Mutating a minibinder against an archaeal LmbE family protein

A surface rich in lysine and arginine is well served by water, and a binder must compensate for the water it displaces. This site on an LmbE family protein from Archaea poses that problem for a 74-residue minibinder. Every structure here is predicted, and every binding outcome is computed from those structures rather than measured.

Target sequence: MGPSSRPTPSKVLALGAHPDDIELGCGGSLARFRDEGSELHSAVFSTCGDETPADSKLRAREYAVAAKSLGVKRPVVYGFPNRELPEHRHKIMREMERLQEDLGPDLVLIPFLEDPHQDHETVARAAIRTFRRRETILQFEILRYGSHTFTPSLFIDITGTLDRKLDALRRYKSQFGRRAYFDEESFRSLARTRGAQSGYSYAEGFVVYKMFW

Starting binder: GRLLMAIFVFSFNPDTGLWRVRVRFDPDAPEPDYVEYLDRDQVRAFAREAISVSLREDDEGEVLVLVFEDDDDR

Backbone model:
């Protein structure tokens, strides 16, 4: 019936700096890939925990629950200090090399290379230097931490999985409705805007770093 | 709130200086719910904040069982 469907990636690795980055940028796409049979993996490089282990543990749990709700079997969390990822770039790259060897992903989802947040940029820059095999690499936007220059060149229809994206974001109970613009109206509006640009009801937009035909 | 019990299994990676921590929300789960990588100071801070700490052995060696107070929020 649908004569032109995109090839479904076999193994997807989504990378974020902080809990919620991945779900904000590509949660609908991840849910769709899972429904289509992809094996999903994710890692974040800081818990955003500051000086209390209880806060760090809460944030890691929220991420694990949200990622698992989208179909990630065993989410990965690193404890690098928030806002200091640039100082740990070498160690982050070594961990990404281990993920590459262990998983062999054919699609890697990363933050936008021009994202103004230093931690998002560090994860994105480390990823493009690490994943130099035949991995497709797509960059996602993060609301309020994205850039005014994010100009998507690829759109993934999430009309059928938007509600699952929203449910995953609601798992961040410490954030949902408590952090500015971390609410349904903001997330639905962004997805609607990207849908309008691409001829879908709702979409997630990406900037292609590299892709294979 | 309800008491959350988690099993933490530690191994050291000398190339990165990080401790690999496998975390289970349910101690009887066959697989961890997530994996966390912490530095030594973070591991020490977690141990200081636990309500109780106990040692036991499993198939990966010595395991610290850390018990934390939790809010049952589903």
């Amino acid at each position: 019936m649908g004569p032109s469907s995109r090839p479904t990636p076999s193994k997807v690795l989504a990378l974020g700096a902080h809990p919620d980055d991945i779900e904000l940028g590509c949660g609908g796409s991840l849910a769709r890939f899972r429904d289509e049979g992809s094996e999903l993996h994710s890692a974040v490089f800081s818990t955003c925990g500051d000086e209390t282990p209880a806060d760090s543990k809460l944030r890691a749990r929220e991420y694990a629950v949200a990622a698992k709700s989208l179909g990630v079997k065993r989410p990965v969390v690193y404890g690098f200090p928030n806002r200091e990822l640039p100082e740990h770039r070498h160690k982050i790259m070594r961990e990404m090399e281990r993920l590459q060897e262990d998983l062999g992903p054919d699609l890697v989802l990363i933050p936008f290379l021009e994202d103004p947040h230093q931690d998002h940029e560090t994860v994105a820059r480390a990823a493009i230097r690490t994943f130099r095999r035949r991995e497709t690499i797509l960059q996602f936007e993060i609301l309020r931490y994205g850039s005014h220059t994010f100009t998507p060149s690829l759109f993934i229809d999430i009309t059928g999985t938007l509600d699952r994206k929203l449910d995953a974001l609601r798992r961040y109970k410490s954030q949902f409705g408590r952090r500015a613009y971390f609410d349904e109206e903001s997330f639905r509006s962004l997805a609607r805007t990207r849908g309008a640009q691409s001829g879908y009801s709702y979409a997630e937009g990406f900037v292609v770093y590299k892709m294979f035909w | 709130g309800r008491l959350l019990m988690a099993i933490f299994v530690f191994s050291f990676n000398p190339d990165t200086g990080l401790w690999r921590v496998r975390v289970r929300f349910d101690p009887d789960a066959p697989e961890p719910d997530y994996v966390e990588y912490l530095d030594r100071d973070q591991v020490r801070a977690f141990a200081r904040e636990a309500i109780s700490v106990s040692l036991r052995e499993d198939d990966e060696g010595e395991v610290l069982v850390l018990v934390f107070e939790d809010d049952d929020d589903r």

Each candidate is made from, and compared with, the best design so far, called the current lead. Mutations are always in the binder.

The first candidate has histidine in place of Tyr37, on the third strand. The starting design has no reliable placement on the target, so the tyrosine has no assignable partners. Predicted binding is weaker. The placement stays uncertain, leaving no contacts to explain why.

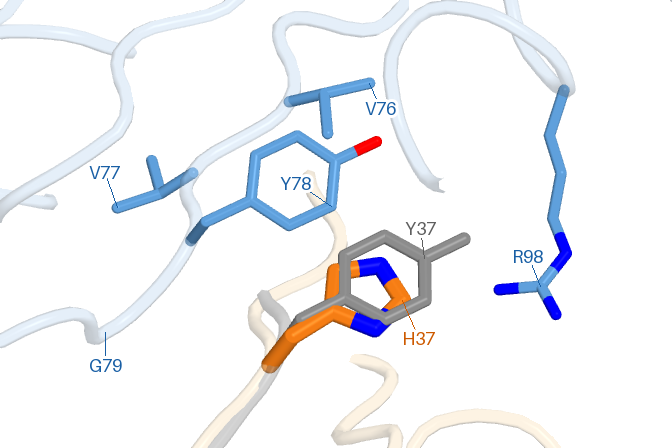
Histidine (orange) in place of Tyr37 (gray), with target residues Val76, Val77, Tyr78, Gly79 and Arg98 in blue. Dashes in these pictures mark polar contacts in a single prediction; some don't hold up in repeat predictions, and the text doesn't count them.

Next comes leucine in place of Asp33, on the same strand and likewise without known partners. The predicted effect is negative, and exchanging charge for hydrocarbon still leaves the binder's position unresolved.

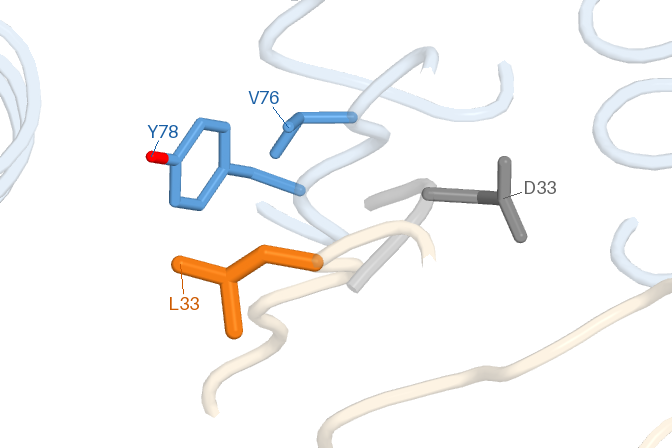
Leucine in place of Asp33 near target Val76 and Tyr78, with the old binder superimposed on the new pose.

Proline in place of Phe25 alters a loop residue whose contacts are also undefined. This is predicted to diminish binding, again with no trustworthy arrangement to interpret.

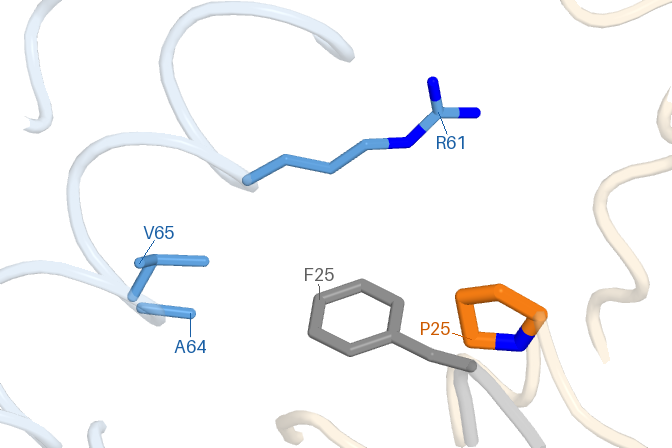
Proline in place of Phe25, with target Arg61, Ala64 and Val65.

Tryptophan in place of Glu36 changes another third-strand residue with no established partners. It is predicted to stabilize the complex greatly, and this candidate becomes the current lead. The binder now has a defined position, with the tryptophan against target Thr47, Ser56, Lys57, Ala60, Val77 and Tyr78. Its broad ring probably buries nonpolar surface between the target's helix and strand, where a carboxylate would be costly to strip of water.

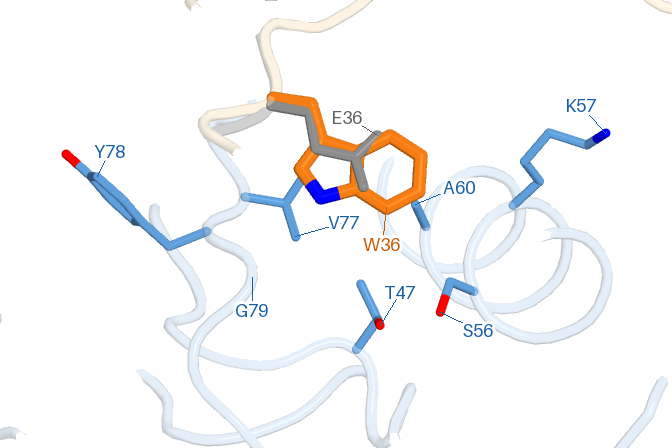
Tryptophan in place of Glu36, among target Thr47, Ser56, Lys57, Ala60, Val77 and Tyr78.

With Trp36 carried forward, a candidate has arginine in place of Phe10, a loop residue with no lasting target contact. Predicted binding weakens. The arginine finds no partner either, but binder Met5 and Thr16 gain contacts while Phe8, Phe25 and Asp33 lose theirs with target Lys57, Val65 and Lys68, respectively. The effect appears indirect.

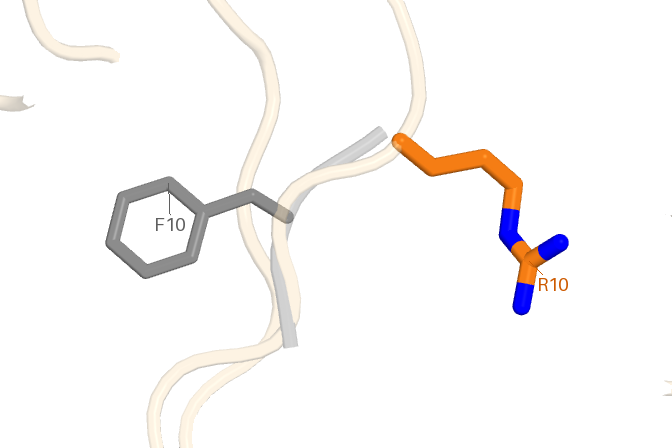
Arginine in place of Phe10, with no target residue close enough to show.

Aspartate in place of Glu69 shortens a fifth-strand side chain that does not engage the target. Predicted binding is about the same, plausibly because the charge is conserved and stays outside the interface. The lead stands.

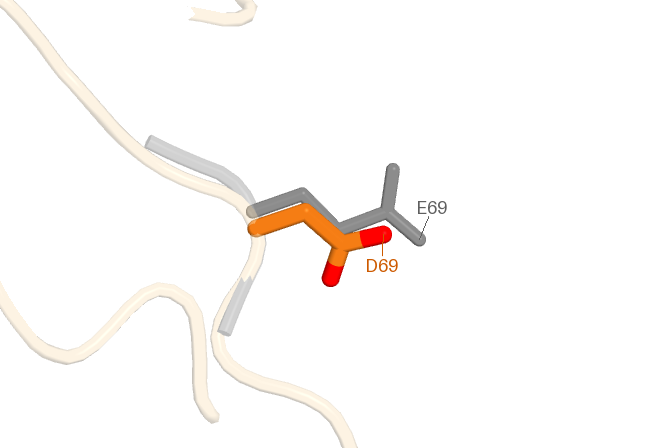
Aspartate in place of Glu69.

On the first strand, aspartate in place of Phe8 removes a ring that rests against target Lys57. The mutation is predicted to weaken binding. Aspartate makes no persistent contact, and although binder Met5 reaches Lys57 and Thr16 gains hydrogen bonds, these may not make up for the lost ring.

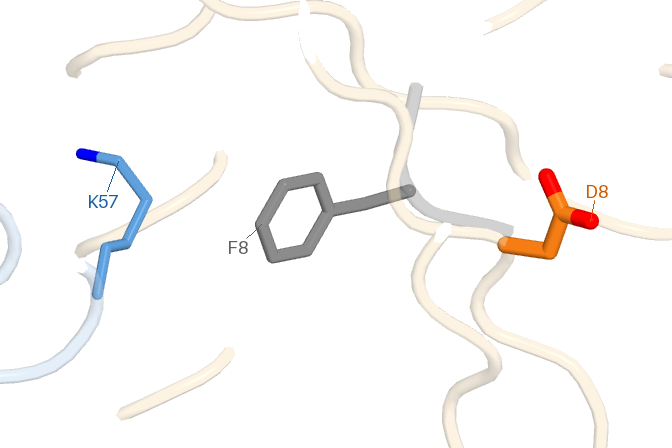
Aspartate in place of Phe8, beside target Lys57.

Glutamate in place of Pro27 changes a loop position with no regular target partner. The predicted effect is neutral, and the mutation is not kept. The new charge also goes unpaired with the target.

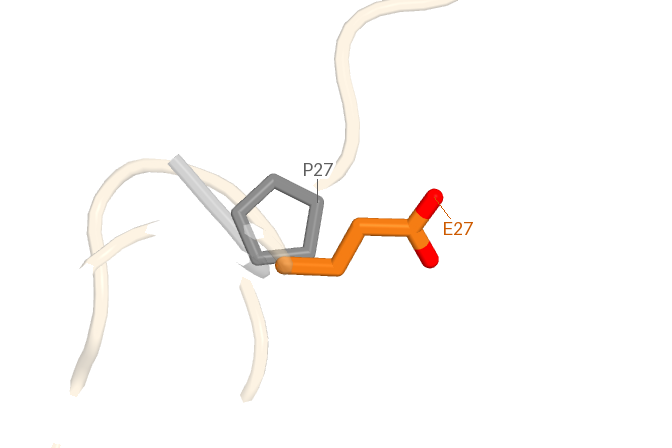
Glutamate in place of Pro27.

The next candidate combines phenylalanine in place of Leu18, threonine in place of Val35 and arginine in place of Glu49. The loop leucine touches target Glu95. The third-strand valine leans on target Arg74 and forms backbone hydrogen bonds with Pro75 and Val77, while the helical glutamate meets target Pro53 and forms a salt bridge with Lys57. Together the mutations are predicted to destabilize the complex. Phe18 adds contact with target Phe80, Thr35 retains only the backbone bonds, and Arg49 loses the salt bridge. Lost packing and charge pairing may outweigh the gain, but no single mutation can be blamed.

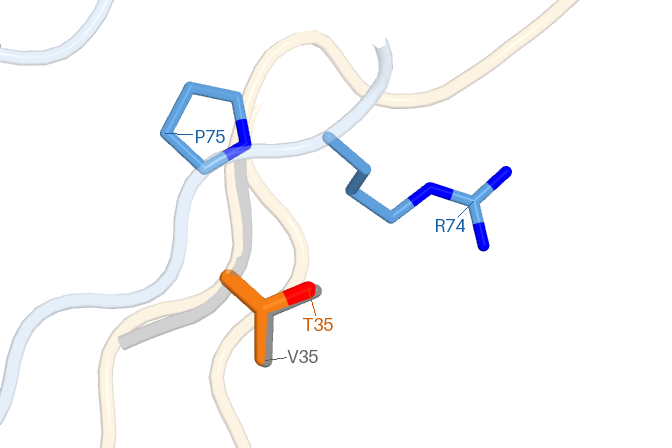
Threonine in place of Val35, with target Arg74 and Pro75.

Another combination has arginine in place of Phe10, asparagine in place of Val21 on the second strand, and aspartate in place of Glu69. None of the old residues consistently touches the target. Predicted binding is stronger, and all three enter the current lead. The new residues also stay off the interface, but binder Met5 takes over from Phe8 at target Lys57, and binder Thr16 hydrogen-bonds to target Lys91 and Glu95. Since Arg10 alone is unfavorable and Asp69 neutral, Asn21 or the combination may be responsible; the contacts do not reveal how.

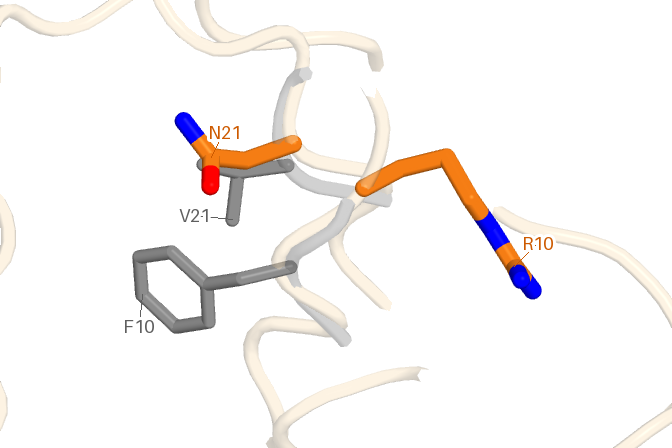
Arginine in place of Phe10 and asparagine in place of Val21.

Proline in place of Phe25 returns, now that the ring lies against target Arg61, Val65 and Lys68. The predicted effect is strongly negative. Proline only grazes Arg61, and binder Glu31 and Pro32 lose contacts with target Arg74, though salt bridges form elsewhere. Proline probably cannot cover this helical surface and may distort the loop.

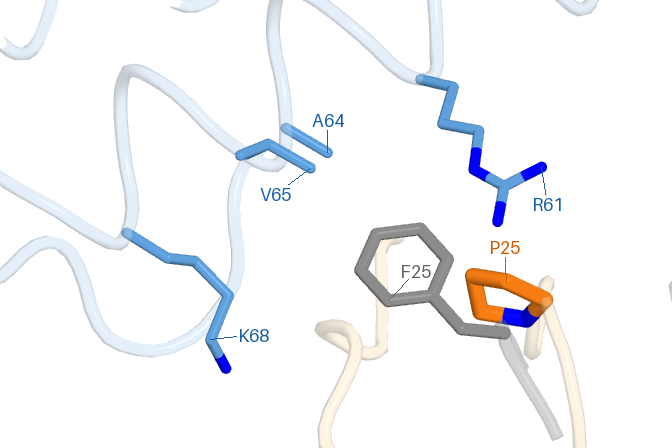
Proline in place of Phe25, with target Arg61, Ala64, Val65 and Lys68.

Aspartate in place of Phe8 also returns, in a lead where that ring has no lasting target contact. It is predicted to boost binding and joins the current lead. Asp8 stays off the target, but binder Glu49 gains a salt bridge with target Lys57, while Thr16, Trp36 and Gln42 shed some contact. The reversal suggests that the ring becomes dispensable once it has left Lys57: a mutation's value depends on its background.

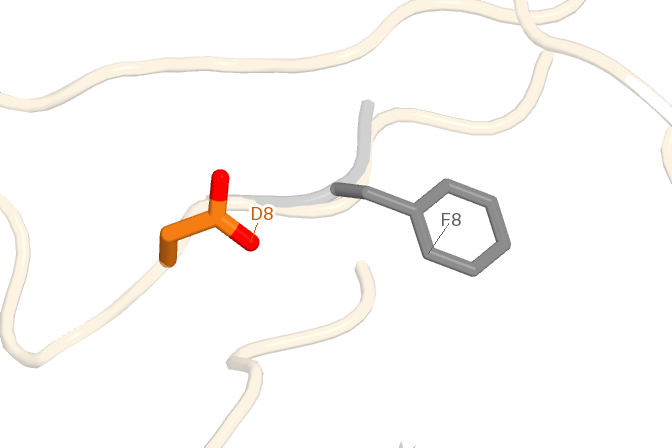
Aspartate in place of Phe8, with the old binder superimposed on the new pose.

Glutamate in place of Arg56 reverses a fourth-strand charge that has no steady target partner. Predicted binding is far weaker. The glutamate has none either, and the small contact shifts elsewhere do not explain so large a loss.

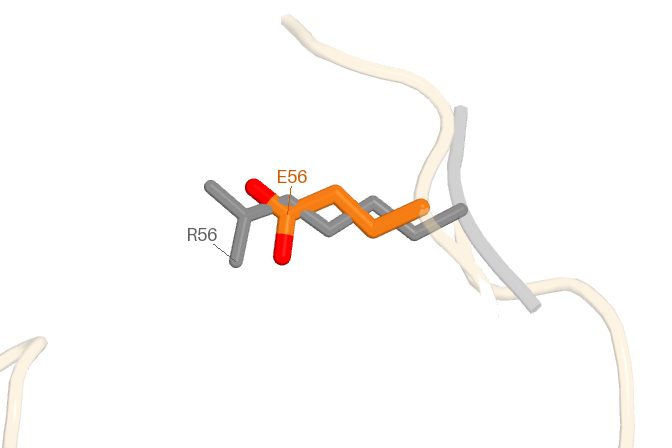
Glutamate in place of Arg56.

A further candidate carries arginine in place of Leu18, threonine in place of Tyr37 and histidine in place of Gln42. The leucine touches target Tyr78, Phe80 and Glu95, and the helical glutamine brushes Gly79. The tyrosine lies against target Val76, Tyr78 and Arg98, hydrogen-bonds to Arg98, and pairs its backbone with Val77 and Gly79. The set is predicted to diminish binding sharply. Arg18 retains only Phe80, Thr37 loses Val76, Gly79 and Arg98, and His42 still brushes Gly79. Binder Arg20 now sits near target Arg98, so repulsion may compound the lost packing.

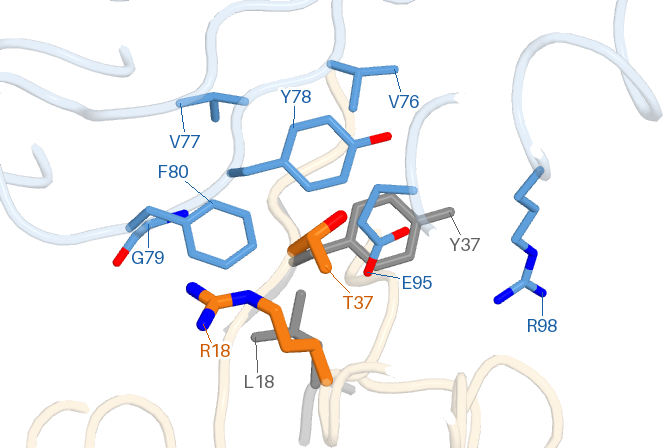
Threonine in place of Tyr37 and arginine in place of Leu18, with target Val76 through Phe80, Glu95 and Arg98.

Phenylalanine in place of Trp19 shrinks a second-strand ring outside the interface. Predicted binding is essentially unchanged, and the lead stays. The smaller ring likewise misses the target, and the contacts regained by binder Trp36 and Gln42 seem to matter little.

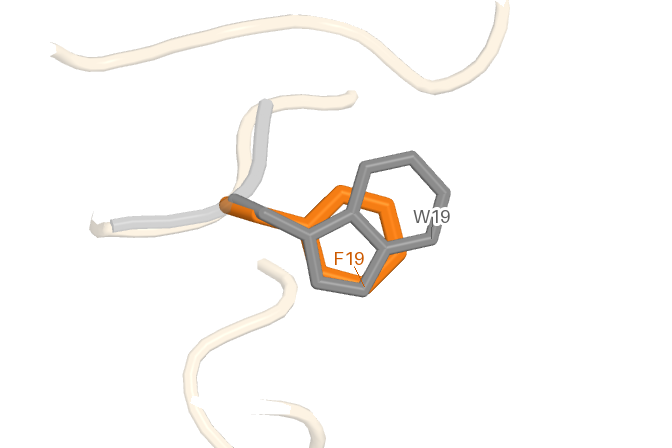
Phenylalanine in place of Trp19.

Arginine in place of Leu18 next accompanies proline in place of Asp33 and isoleucine in place of Tyr37. The aspartate forms a salt bridge with target Lys68, while the leucine and tyrosine cover the area around target Tyr78. These mutations are predicted to destabilize the complex severely, and the binder can no longer be placed reliably. Proline, lacking a backbone hydrogen-bond donor, may disturb the third strand, but the individual effects cannot be separated.

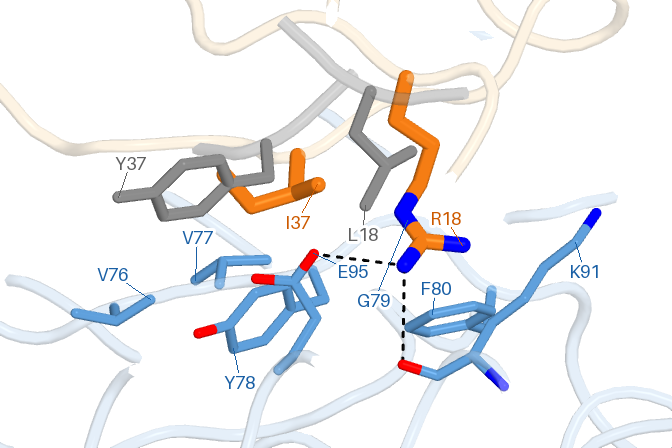
Isoleucine in place of Tyr37 and arginine in place of Leu18, with target Val76 through Phe80, Lys91 and Glu95.

Another candidate has phenylalanine in place of Trp19, alanine in place of Pro32 and lysine in place of Tyr37. The tryptophan has no target partner, the loop proline touches and hydrogen-bonds to target Arg74, and the tyrosine spans the target's strand and Arg98. Predicted binding is weaker. Phe19 stays unengaged and Ala32 only skims Arg74. Lys37 keeps the backbone pairing and forms a salt bridge with target Glu95, but brings positive charge near Arg98. Repulsion and reduced packing probably outweigh the new bridge.

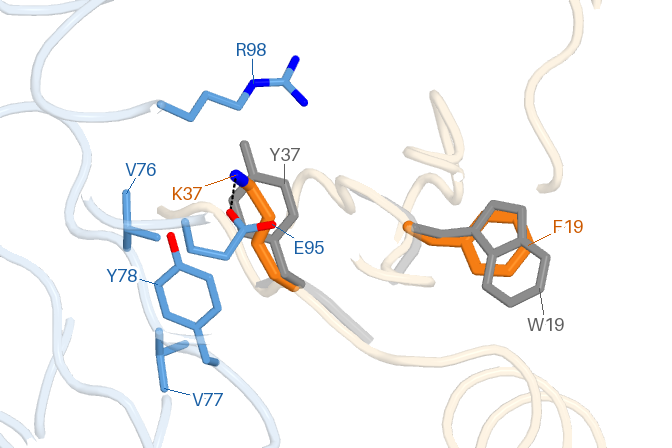
Lysine in place of Tyr37 and phenylalanine in place of Trp19, with target Val76, Val77, Tyr78, Glu95 and Arg98.

Serine in place of Gln42 shortens a helical side chain that just reaches target Gly79. The predicted effect is negligible, and the mutation is not retained. Serine loses that marginal contact, which apparently contributes little.

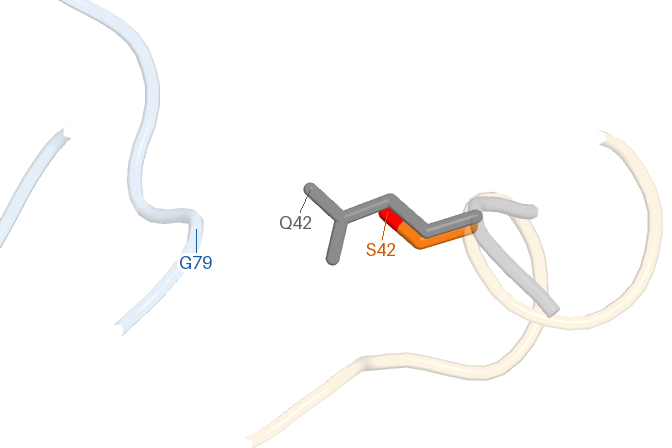
Serine in place of Gln42, with target Gly79.

The best design overall carries Asp8, Arg10, Asn21, Trp36 and Asp69. Its interface is confidently modelled, and its predicted binding is far stronger than at the start.

Final binder: GRLLMAIDVRSFNPDTGLWRNRVRFDPDAPEPDYVWYLDRDQVRAFAREAISVSLREDDEGEVLVLVFDDDDDR

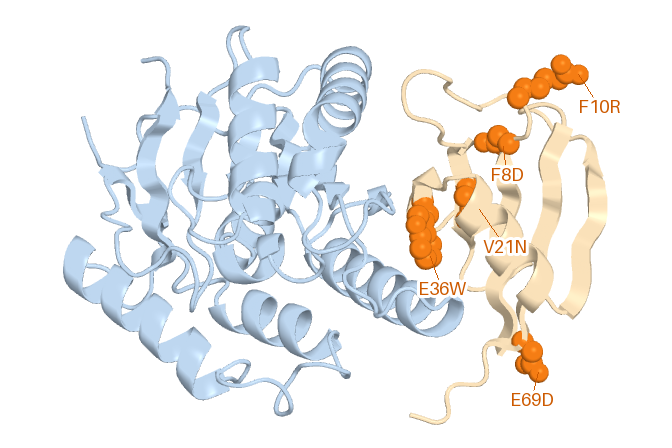
The final complex, with the target pale blue, the binder pale orange and side chains that differ from the start as orange spheres.

Against this target, the predictions favor a binder strand whose Val35 and Tyr37 pair with the backbone of target Pro75, Val77 and Gly79, flanked by aromatic side chains. Tryptophan at binder position 36 has the clearest support, and nearby Tyr34, never varied, also lies between the target's helix and strand. Phenylalanine suits position 25, against target Arg61 and Val65. Every candidate replacing Tyr37 or Leu18 fares worse, although most carry other mutations too.

Around this core, the modelled interface uses acidic side chains: binder Glu31, Asp33, Glu49 and Asp70 pair with target Arg74, Lys68, Lys57 and Arg61, respectively. The predictions disfavor proline at binder position 25, glutamate at 36 or 56 and, more tentatively, positive charge near target Arg98 or Lys57. They also show that positions outside the interface can matter, and that a mutation disfavored in one lead may be favored in another.